# Designing a minibinder for a MaoC family dehydratase domain

The target is a MaoC family dehydratase N-terminal domain-containing protein from Bradyrhizobium: MEELRKIDKTFIGRKRSSTSIKVEASQLRMFLTSTGEDGPIFRDLEVARAAGFRGIPIPATYLFCLHLLSAKEPYDFYRGIGIEVGRLLHGEQSFVYHGPVCVGDVLSFEAKISDVVDKKEGAMTLVTQHVYVENQEKQHVADMIVNTVVLNSIVEGAIA

The starting binder has 64 residues: MRYLSFDIFIRILYPTEFANPEDVIEQARRMHKPDEMEAEEIEKDGQPYLEITLRFTGFIPVVN

Here is the predicted structure of the unmutated complex.
Amino acid sequence: MEELRKIDKTFIGRKRSSTSIKVEASQLRMFLTSTGEDGPIFRDLEVARAAGFRGIPIPATYLFCLHLLSAKEPYDFYRGIGIEVGRLLHGEQSFVYHGPVCVGDVLSFEAKISDVVDKKEGAMTLVTQHVYVENQEKQHVADMIVNTVVLNSIVEGAIA
Amino acid sequence: MRYLSFDIFIRILYPTEFANPEDVIEQARRMHKPDEMEAEEIEKDGQPYLEITLRFTGFIPVVN
């Protein structure tokens, strides 16, 4: 009989493999269309420059999508620390910018587990990742704090 | 069946040097349609930032 595995707290500090992605205008336009965002600042370079940007900026929360798109198998990391993907829920997200991110930038992402906390008497675990973001010039342009909820007892009646 | 309520937050801190605050606020509201939104200008490490907090309330069924 296999015990349900809990997330090992010694994973705090464990880094994910670095990934990178170029910010492509066509991918951004698809995202803008899917969300109903018509703002010309995200589509027209002259409008963006008039607003003080060096290029077409991304919407602030698009950074999460870019990180997800940068990995071939974005959920392999979770499996490697003992998490079944069917037990994952997206939690809270924080975005801290230190400068703009624009179309044409090449972003690199380095993520690490910054916290692992059991909640609801062990029914769920919060896994927190800190994502460090650099551009093509090795400038630190942003940080993301990403919370993932793991449901530890979703199949409580199933005996291993 | 009972439900567990929970809040999900999206926080954005963006330097006001690089964006008109009103435009960023309205874009975030349109894109995410939060249940509640707060925005304020704050100082972080000696620089002015726009802080936006979006709140979403969700429900998860409690299996018993």
């Amino acid at each position: 009989m296999e015990e349900l595995r809990k997330i090992d707290k010694t994973f705090i500090g464990r880094k994910r493999s670095s990934t990178s992605i170029k910010v492509e205008a066509s991918q951004l336009r698809m995202f803008l269309t899917s969300t109903g965002e018509d703002g010309p600042i995200f589509r027209d370079l002259e409008v963006a420059r008039a607003a003080g940007f060096r290029g077409i900026p991304i919407p602030a929360t698009y950074l999460f999508c870019l990180h997800l798109l940068s990995a071939k198998e974005p959920y392999d990391f979770y499996r490697g620390i003992g998490i079944e993907v069917g037990r994952l829920l997206h939690g809270e997200q924080s975005f801290v910018y230190h400068g703009p991110v624009c179309v044409g930038d090449v972003l690199s992402f380095e993520a690490k587990i910054s916290d692992v906390v059991d909640k609801k008497e062990g029914a769920m675990t919060l896994v927190t990742q800190h994502v460090y973001v650099e551009n093509q010039e090795k400038q630190h342009v942003a940080d993301m704090i990403v919370n993932t909820v793991v449901l530890n007892s979703i199949v409580e009646g199933a005996i291993a | 069946m009972r439900y567990l309520s929970f809040d999900i937050f999206i926080r954005i801190l963006y330097p006001t040097e690089f964006a008109n605050p009103e435009d960023v606020i309205e874009q975030a509201r349109r894109m995410h349609k939060p249940d509640e939104m707060e925005a304020e200008e704050i100082e972080k490490d000696g620089q002015p930032y726009l802080e936006i907090t979006l709140r979403f309330t969700g429900f998860i069924p409690v299996v018993n």

The binder's first strand lies along target residues G91 to Y97, pairing through backbone hydrogen bonds with Q93, F95 and Y97. Its helix rests against a largely hydrophobic patch of the target, formed by F31, T35, F42, P59 and T61, with the acidic E37 alongside.

All structures here are computed, so read every effect on binding as a prediction rather than a measurement. Each trial makes one or more swaps in the parent, the best design so far. Swaps always refer to binder residues.

Trial 1. What does F6Y do in the first strand? Prediction: It is superior by the score. F6 has no lasting contact with the target, whereas Y6 hydrogen-bonds to the backbone of target H90. Tyrosine keeps the ring and adds a hydroxyl, which plausibly explains the gain. Binder R11 also settles against target E92. This design becomes the parent.

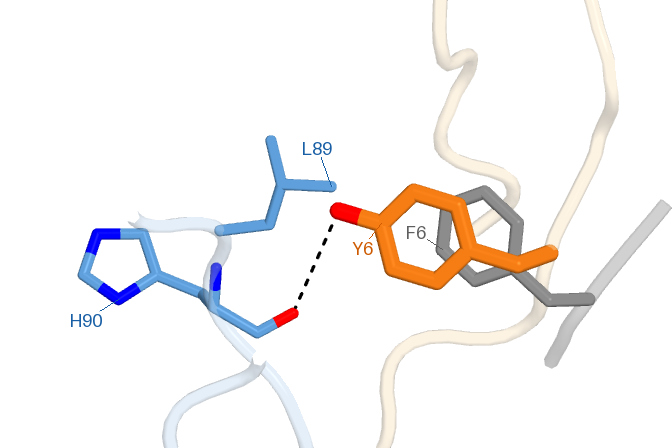
F6Y near target L89 and H90, with the old side chain in gray, the new one in orange and target residues in blue. Throughout, dashed lines are the polar contacts of just the one model drawn; the discussion ignores those that don't recur across predictions.

Trial 2. Does D23E in the helix make a difference? Prediction: The score is essentially unchanged. The side chain grows longer and keeps its charge, but neither version engages the target. The parent stays.

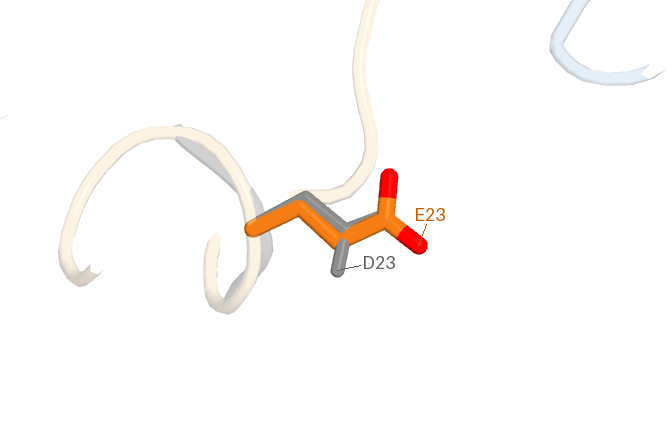
D23E, with no target residue close enough to draw.

Trial 3. How do R2M, P15V, M31R and V63I fare together? Prediction: They are strongly disfavored by the calculation and are dropped. No reliable complex emerges, so the new contacts are unknown. In the parent, P15 rests on target Y97, and M31 lies against target F31, E37 and P59. A charged arginine may fit poorly in that partly hydrophobic spot, though any of the swaps could contribute.

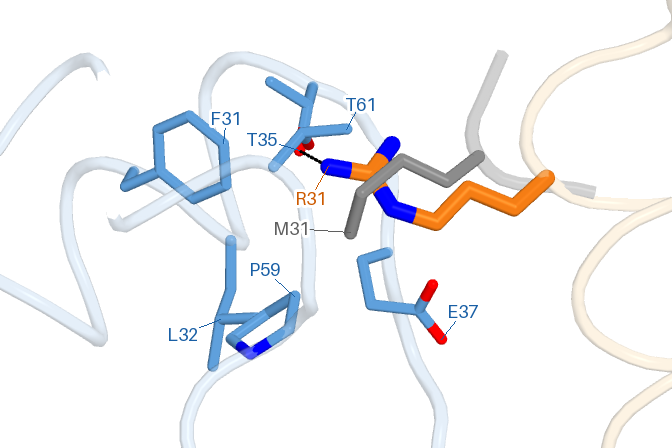
M31R with target F31, T35, E37, P59 and T61.

Trial 4. What follows from R2A, F9L and R30D? Prediction: The set is predicted to impair binding and is not kept. Position 2 stays clear of the target, and L9 preserves the contacts of F9 with target E92 and Q93. D30, however, loses the salt bridge from R30 to target E37, putting an acid where a positive charge was. That is a likely cost, although binder Y6 and Y49 also lose their hydrogen bonds to the backbone of target H90 and Y97, respectively.

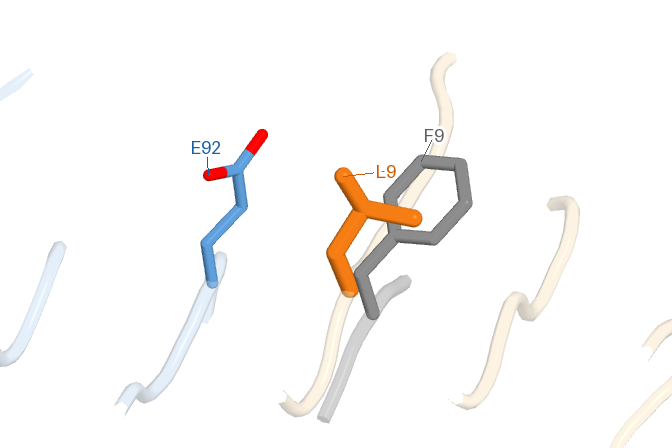
F9L beside target E92.

Trial 5. What about F9Q, I60L and V63L? Prediction: This variant is inferior by the score, so the parent stands. Q9 still pairs with the backbone of target Q93 but lacks the ring that leaned on E92. L60 only grazes target L89, where I60 made firm contact, and position 63 remains peripheral. The Y6 hydrogen bond and the packing of R11 against target E92 also go. Looser packing may be responsible, but no single swap can be blamed.

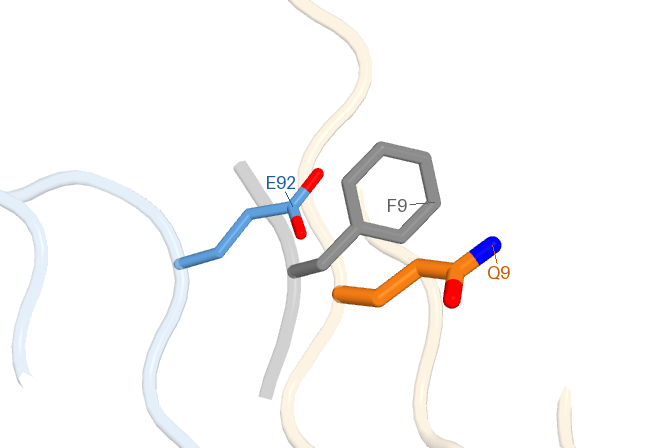
F9Q beside target E92.

Trial 6. Where do R2E, R11K, F18L and Q27F lead? Prediction: The calculation disfavors them, and they are discarded. K11 retains the salt bridge to target E92, L18 still covers target G99 and P100, and E2 touches nothing. F27 extends the contact with target F42 to L32, E37 and P59, while Y6 and Y49 lose their hydrogen bonds. A broader footprint at one position does not ensure a better design.

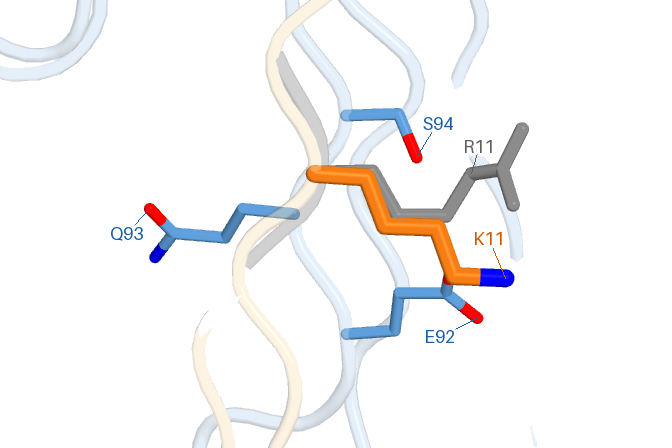
R11K with target E92, Q93 and S94.

Trial 7. What happens with F18H, R30I, V62M and N64S? Prediction: They are predicted to impair binding severely and are rejected. The model cannot place this binder with confidence. Histidine is more polar than the phenylalanine that covered target G99 and P100, and isoleucine cannot form a salt bridge with target E37. Either could matter, while the two tail positions had little or no contact to lose.

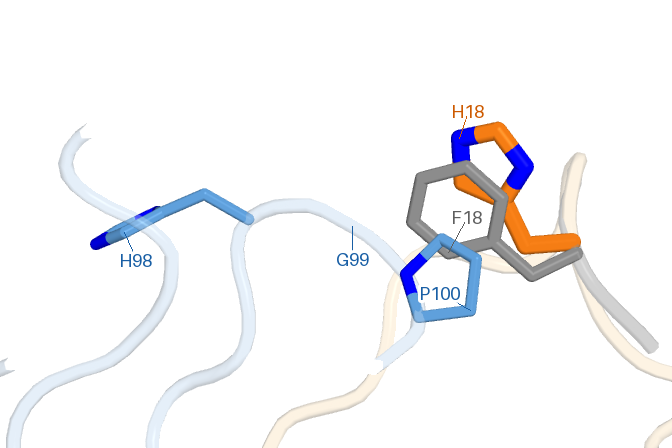
F18H with target H98, G99 and P100.

Trial 8. How does the binder respond to S5P, A19G and V24M? Prediction: The calculation favors the set, and it becomes the parent. The contacts do not explain why. Neither P5 nor M24 holds the target, and G19 merely brushes target F53, which A19 lay against. Binder I8 gains contact with target E92 as R11 loses its packing there. The Y6 and Y49 hydrogen bonds disappear too, so neither seems essential.

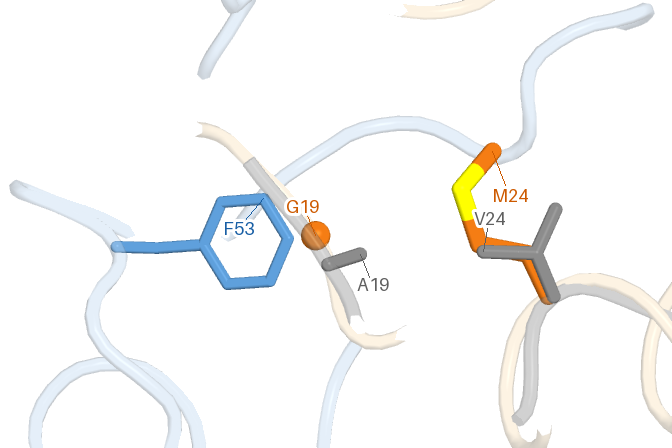
A19G and V24M with target F53.

Trial 9. Does trimming the strand with L13A matter? Prediction: The score is about level, and the parent is retained. Like leucine, alanine touches target V96 and pairs with the backbone of F95 and Y97. The main chain appears to do most of the work here.

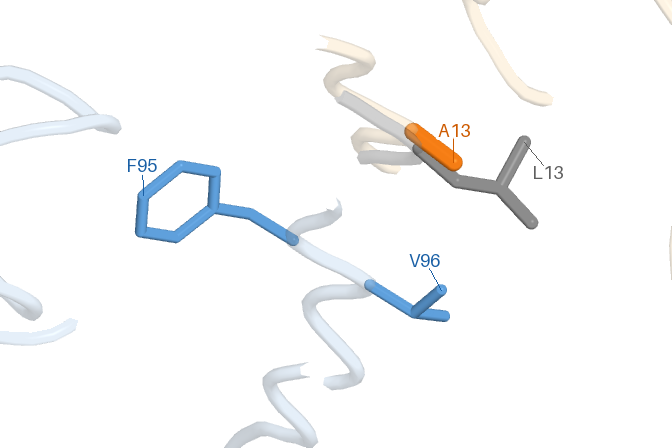
L13A with target F95 and V96.

Trial 10. What if L13A comes with M37S and V63P? Prediction: The combination is inferior by the score and is set aside. A13 again keeps its contacts, and positions 37 and 63 stay away from the target before and after. Binder P15, however, loses its hold on target Y97 and H98. Since L13A alone is neutral, the other swaps probably contribute, perhaps by altering the binder's shape.

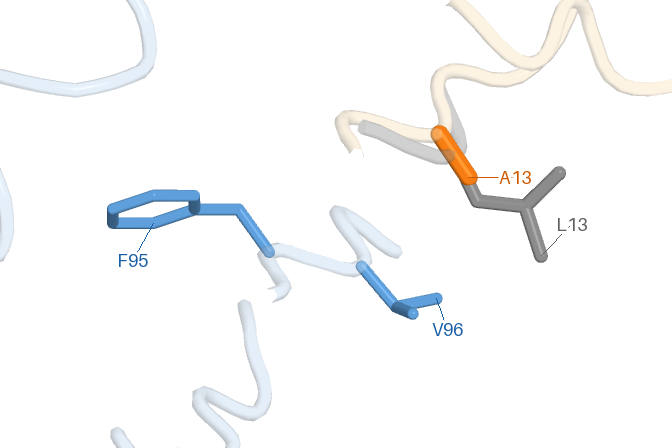
L13A, as part of this combination, with target F95 and V96.

Trial 11. What does the strand swap I8V change? Prediction: The calculation has no clear preference, so I8 stays. The contact moves from target E92 to G91. Both side chains are branched, hydrophobic and well suited to a strand, which may make them interchangeable here.

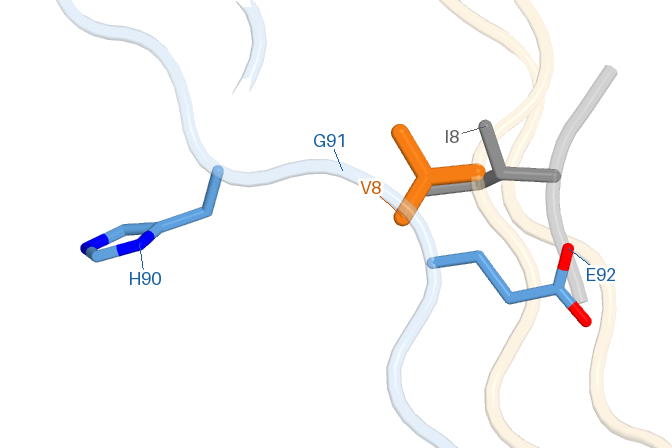
I8V with target H90, G91 and E92.

Trial 12. How do I12Y, P15L, Y49T and N64Y turn out? Prediction: The variant is far inferior by the score and is abandoned, with no dependable binding arrangement to inspect. The parent's I12 nestles against target A60 and T61, where tyrosine may be too bulky. P15, which meets target Y97 and H98, is also replaced in the failed set of trial 3, making it another suspect. Y49 and N64 offered little or no contact.

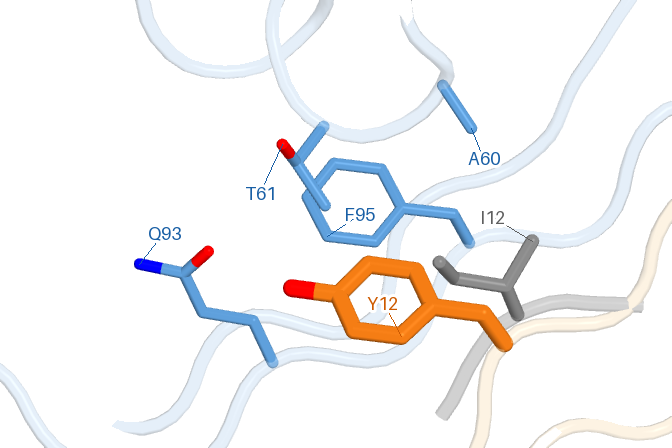
I12Y, laid onto the parent's pose, with target A60, T61, Q93 and F95.

Trial 13. Is there any effect from L4V in the opening loop? Prediction: Binding is predicted to be much the same, and the parent remains. L4 only skims target M124, and the shorter valine makes no lasting contact, so little seems to be at stake.

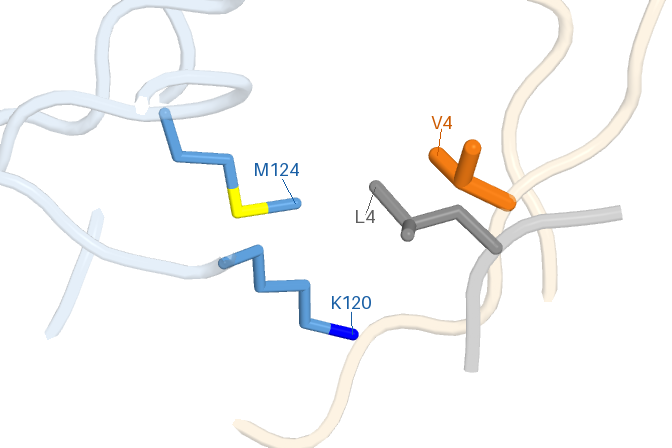
L4V near target K120 and M124.

Trial 14. What comes of F18L, N20G, M31Q and I60Y? Prediction: Together they are predicted to improve binding, and they form the new parent. L18 still covers target G99 and P100. G20 gains a backbone hydrogen bond with target A51, perhaps helped by glycine's flexibility. Q31 gives up methionine's contacts with target E37 and P59, but stays against F31 and T35 and hydrogen-bonds to T61. I60 had no lasting contact in the parent, whereas Y60 lies against target L89, M124 and V149 and hydrogen-bonds to the backbone of H90. The binder also shifts, bringing D23 onto target I41 and M24 onto target F42 and F53. The credit belongs to the set as a whole.

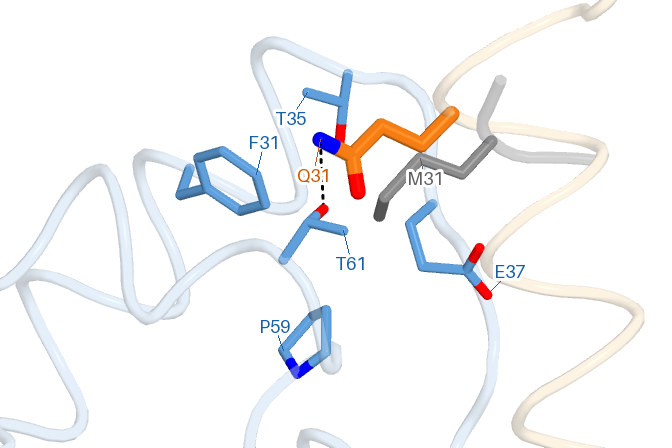
M31Q with target F31, T35, E37, P59 and T61.

Trial 15. How do L13M, Q27E and R30Q compare? Prediction: They are disfavored by the calculation and go no further. M13 and E27 keep their predecessors' contacts, but Q30 loses the salt bridge to target E37. E27 also places a negative charge beside that acid, so a poorer charge match is a reasonable explanation.

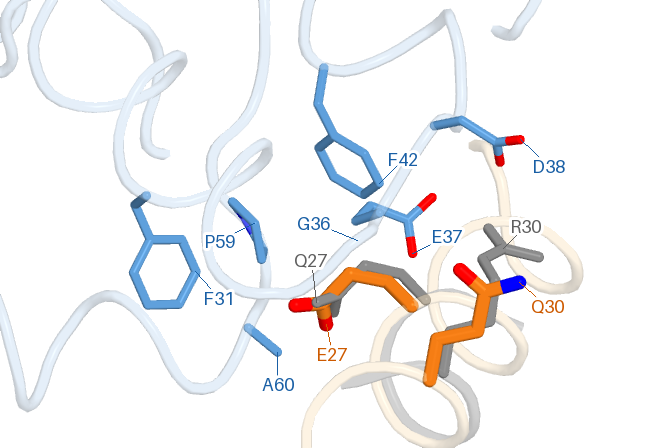
Q27E and R30Q with target E37, D38, F42 and P59.

Trial 16. What is the result of L18F, R30K and P61D? Prediction: The score hardly moves, and the parent is kept. F18 adds target H98 to its contacts, and K30 forms salt bridges with target E37 and D38. D61 loses proline's contact with target L89, and binder P15 leaves target H98. Gains and losses may cancel, but lysine appears to be an acceptable stand-in at position 30.

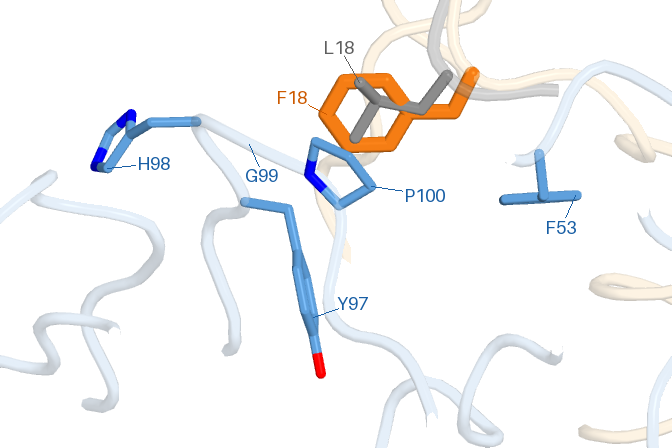
L18F with target H98, G99 and P100.

Trial 17. What do I8L, R11Y, Y49L and P61F bring? Prediction: They are predicted to impair binding and are not adopted. L8 keeps target G91 but loses E92, and L49 gives up a faint contact with target Y97. Y11 maintains the strand pairing but cannot form a salt bridge with target E92. F61 meets target M124 instead of L89, while binder Y60 loses target L89, V149 and its hydrogen bond to H90. The lost charge pair and the disturbed tyrosine are both plausible causes.

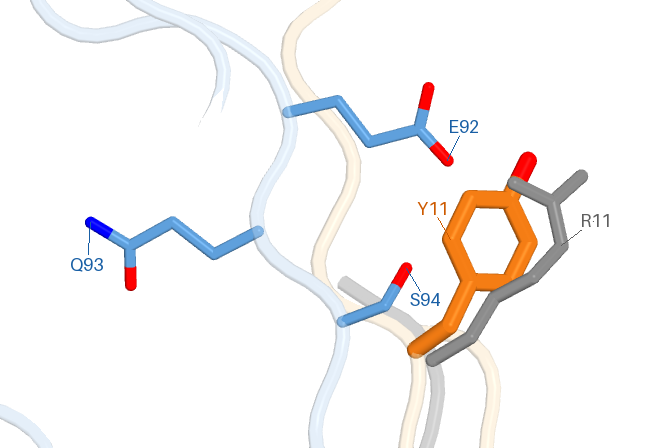
R11Y with target E92, Q93 and S94.

The best design is the one from trial 14, carrying S5P, F6Y, F18L, A19G, N20G, V24M, M31Q and I60Y. It is far superior to the start by the score, and its interface is modeled with confidence.

Its sequence is: MRYLPYDIFIRILYPTELGGPEDMIEQARRQHKPDEMEAEEIEKDGQPYLEITLRFTGFYPVVN

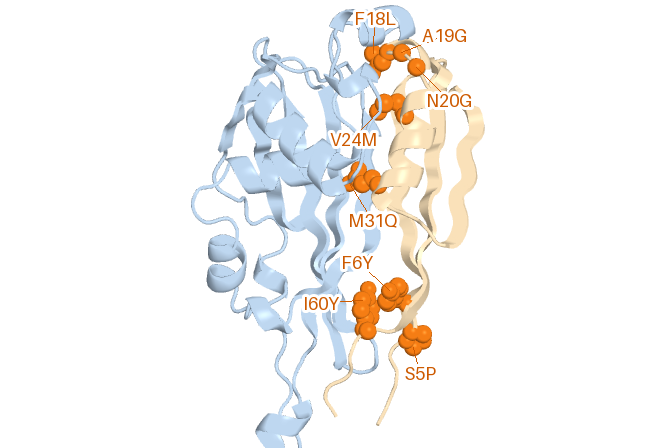
The final complex, with the target in pale blue, the binder in pale orange and side chains that differ from the start as orange spheres.

What does this target want from a binder? The predictions favor a strand whose positions 9, 11 and 13 pair with the backbone of target Q93, F95 and Y97. Along it, the best design has an aromatic ring at 9 and a positive charge at 11 beside target E92, hydrophobic I10 and I12 against target F95, and Y14 and P15 against target Y97. Positions 8 and 13 tolerate smaller side chains. In the following loop, leucine or phenylalanine at 18 covers target G99 and P100, and glycine at 20 meets target A51.

On the helix, the predictions favor arginine or lysine at 30 for target E37, with hydrophobic M24 against target F42 and F53, uncharged Q27 beside them, and Q31 and H32 hydrogen-bonding to target T61. In the tail, tyrosine at 60 offers both a ring for target L89, M124 and V149 and a hydrogen bond to the backbone of H90.

The predictions argue against removing the positive charge at 11 or 30, replacing P15, or putting a bulky ring at 12, an acid at 27 or arginine at 31. Each of those warnings rests on swaps made in groups, so the individual effects remain inferences.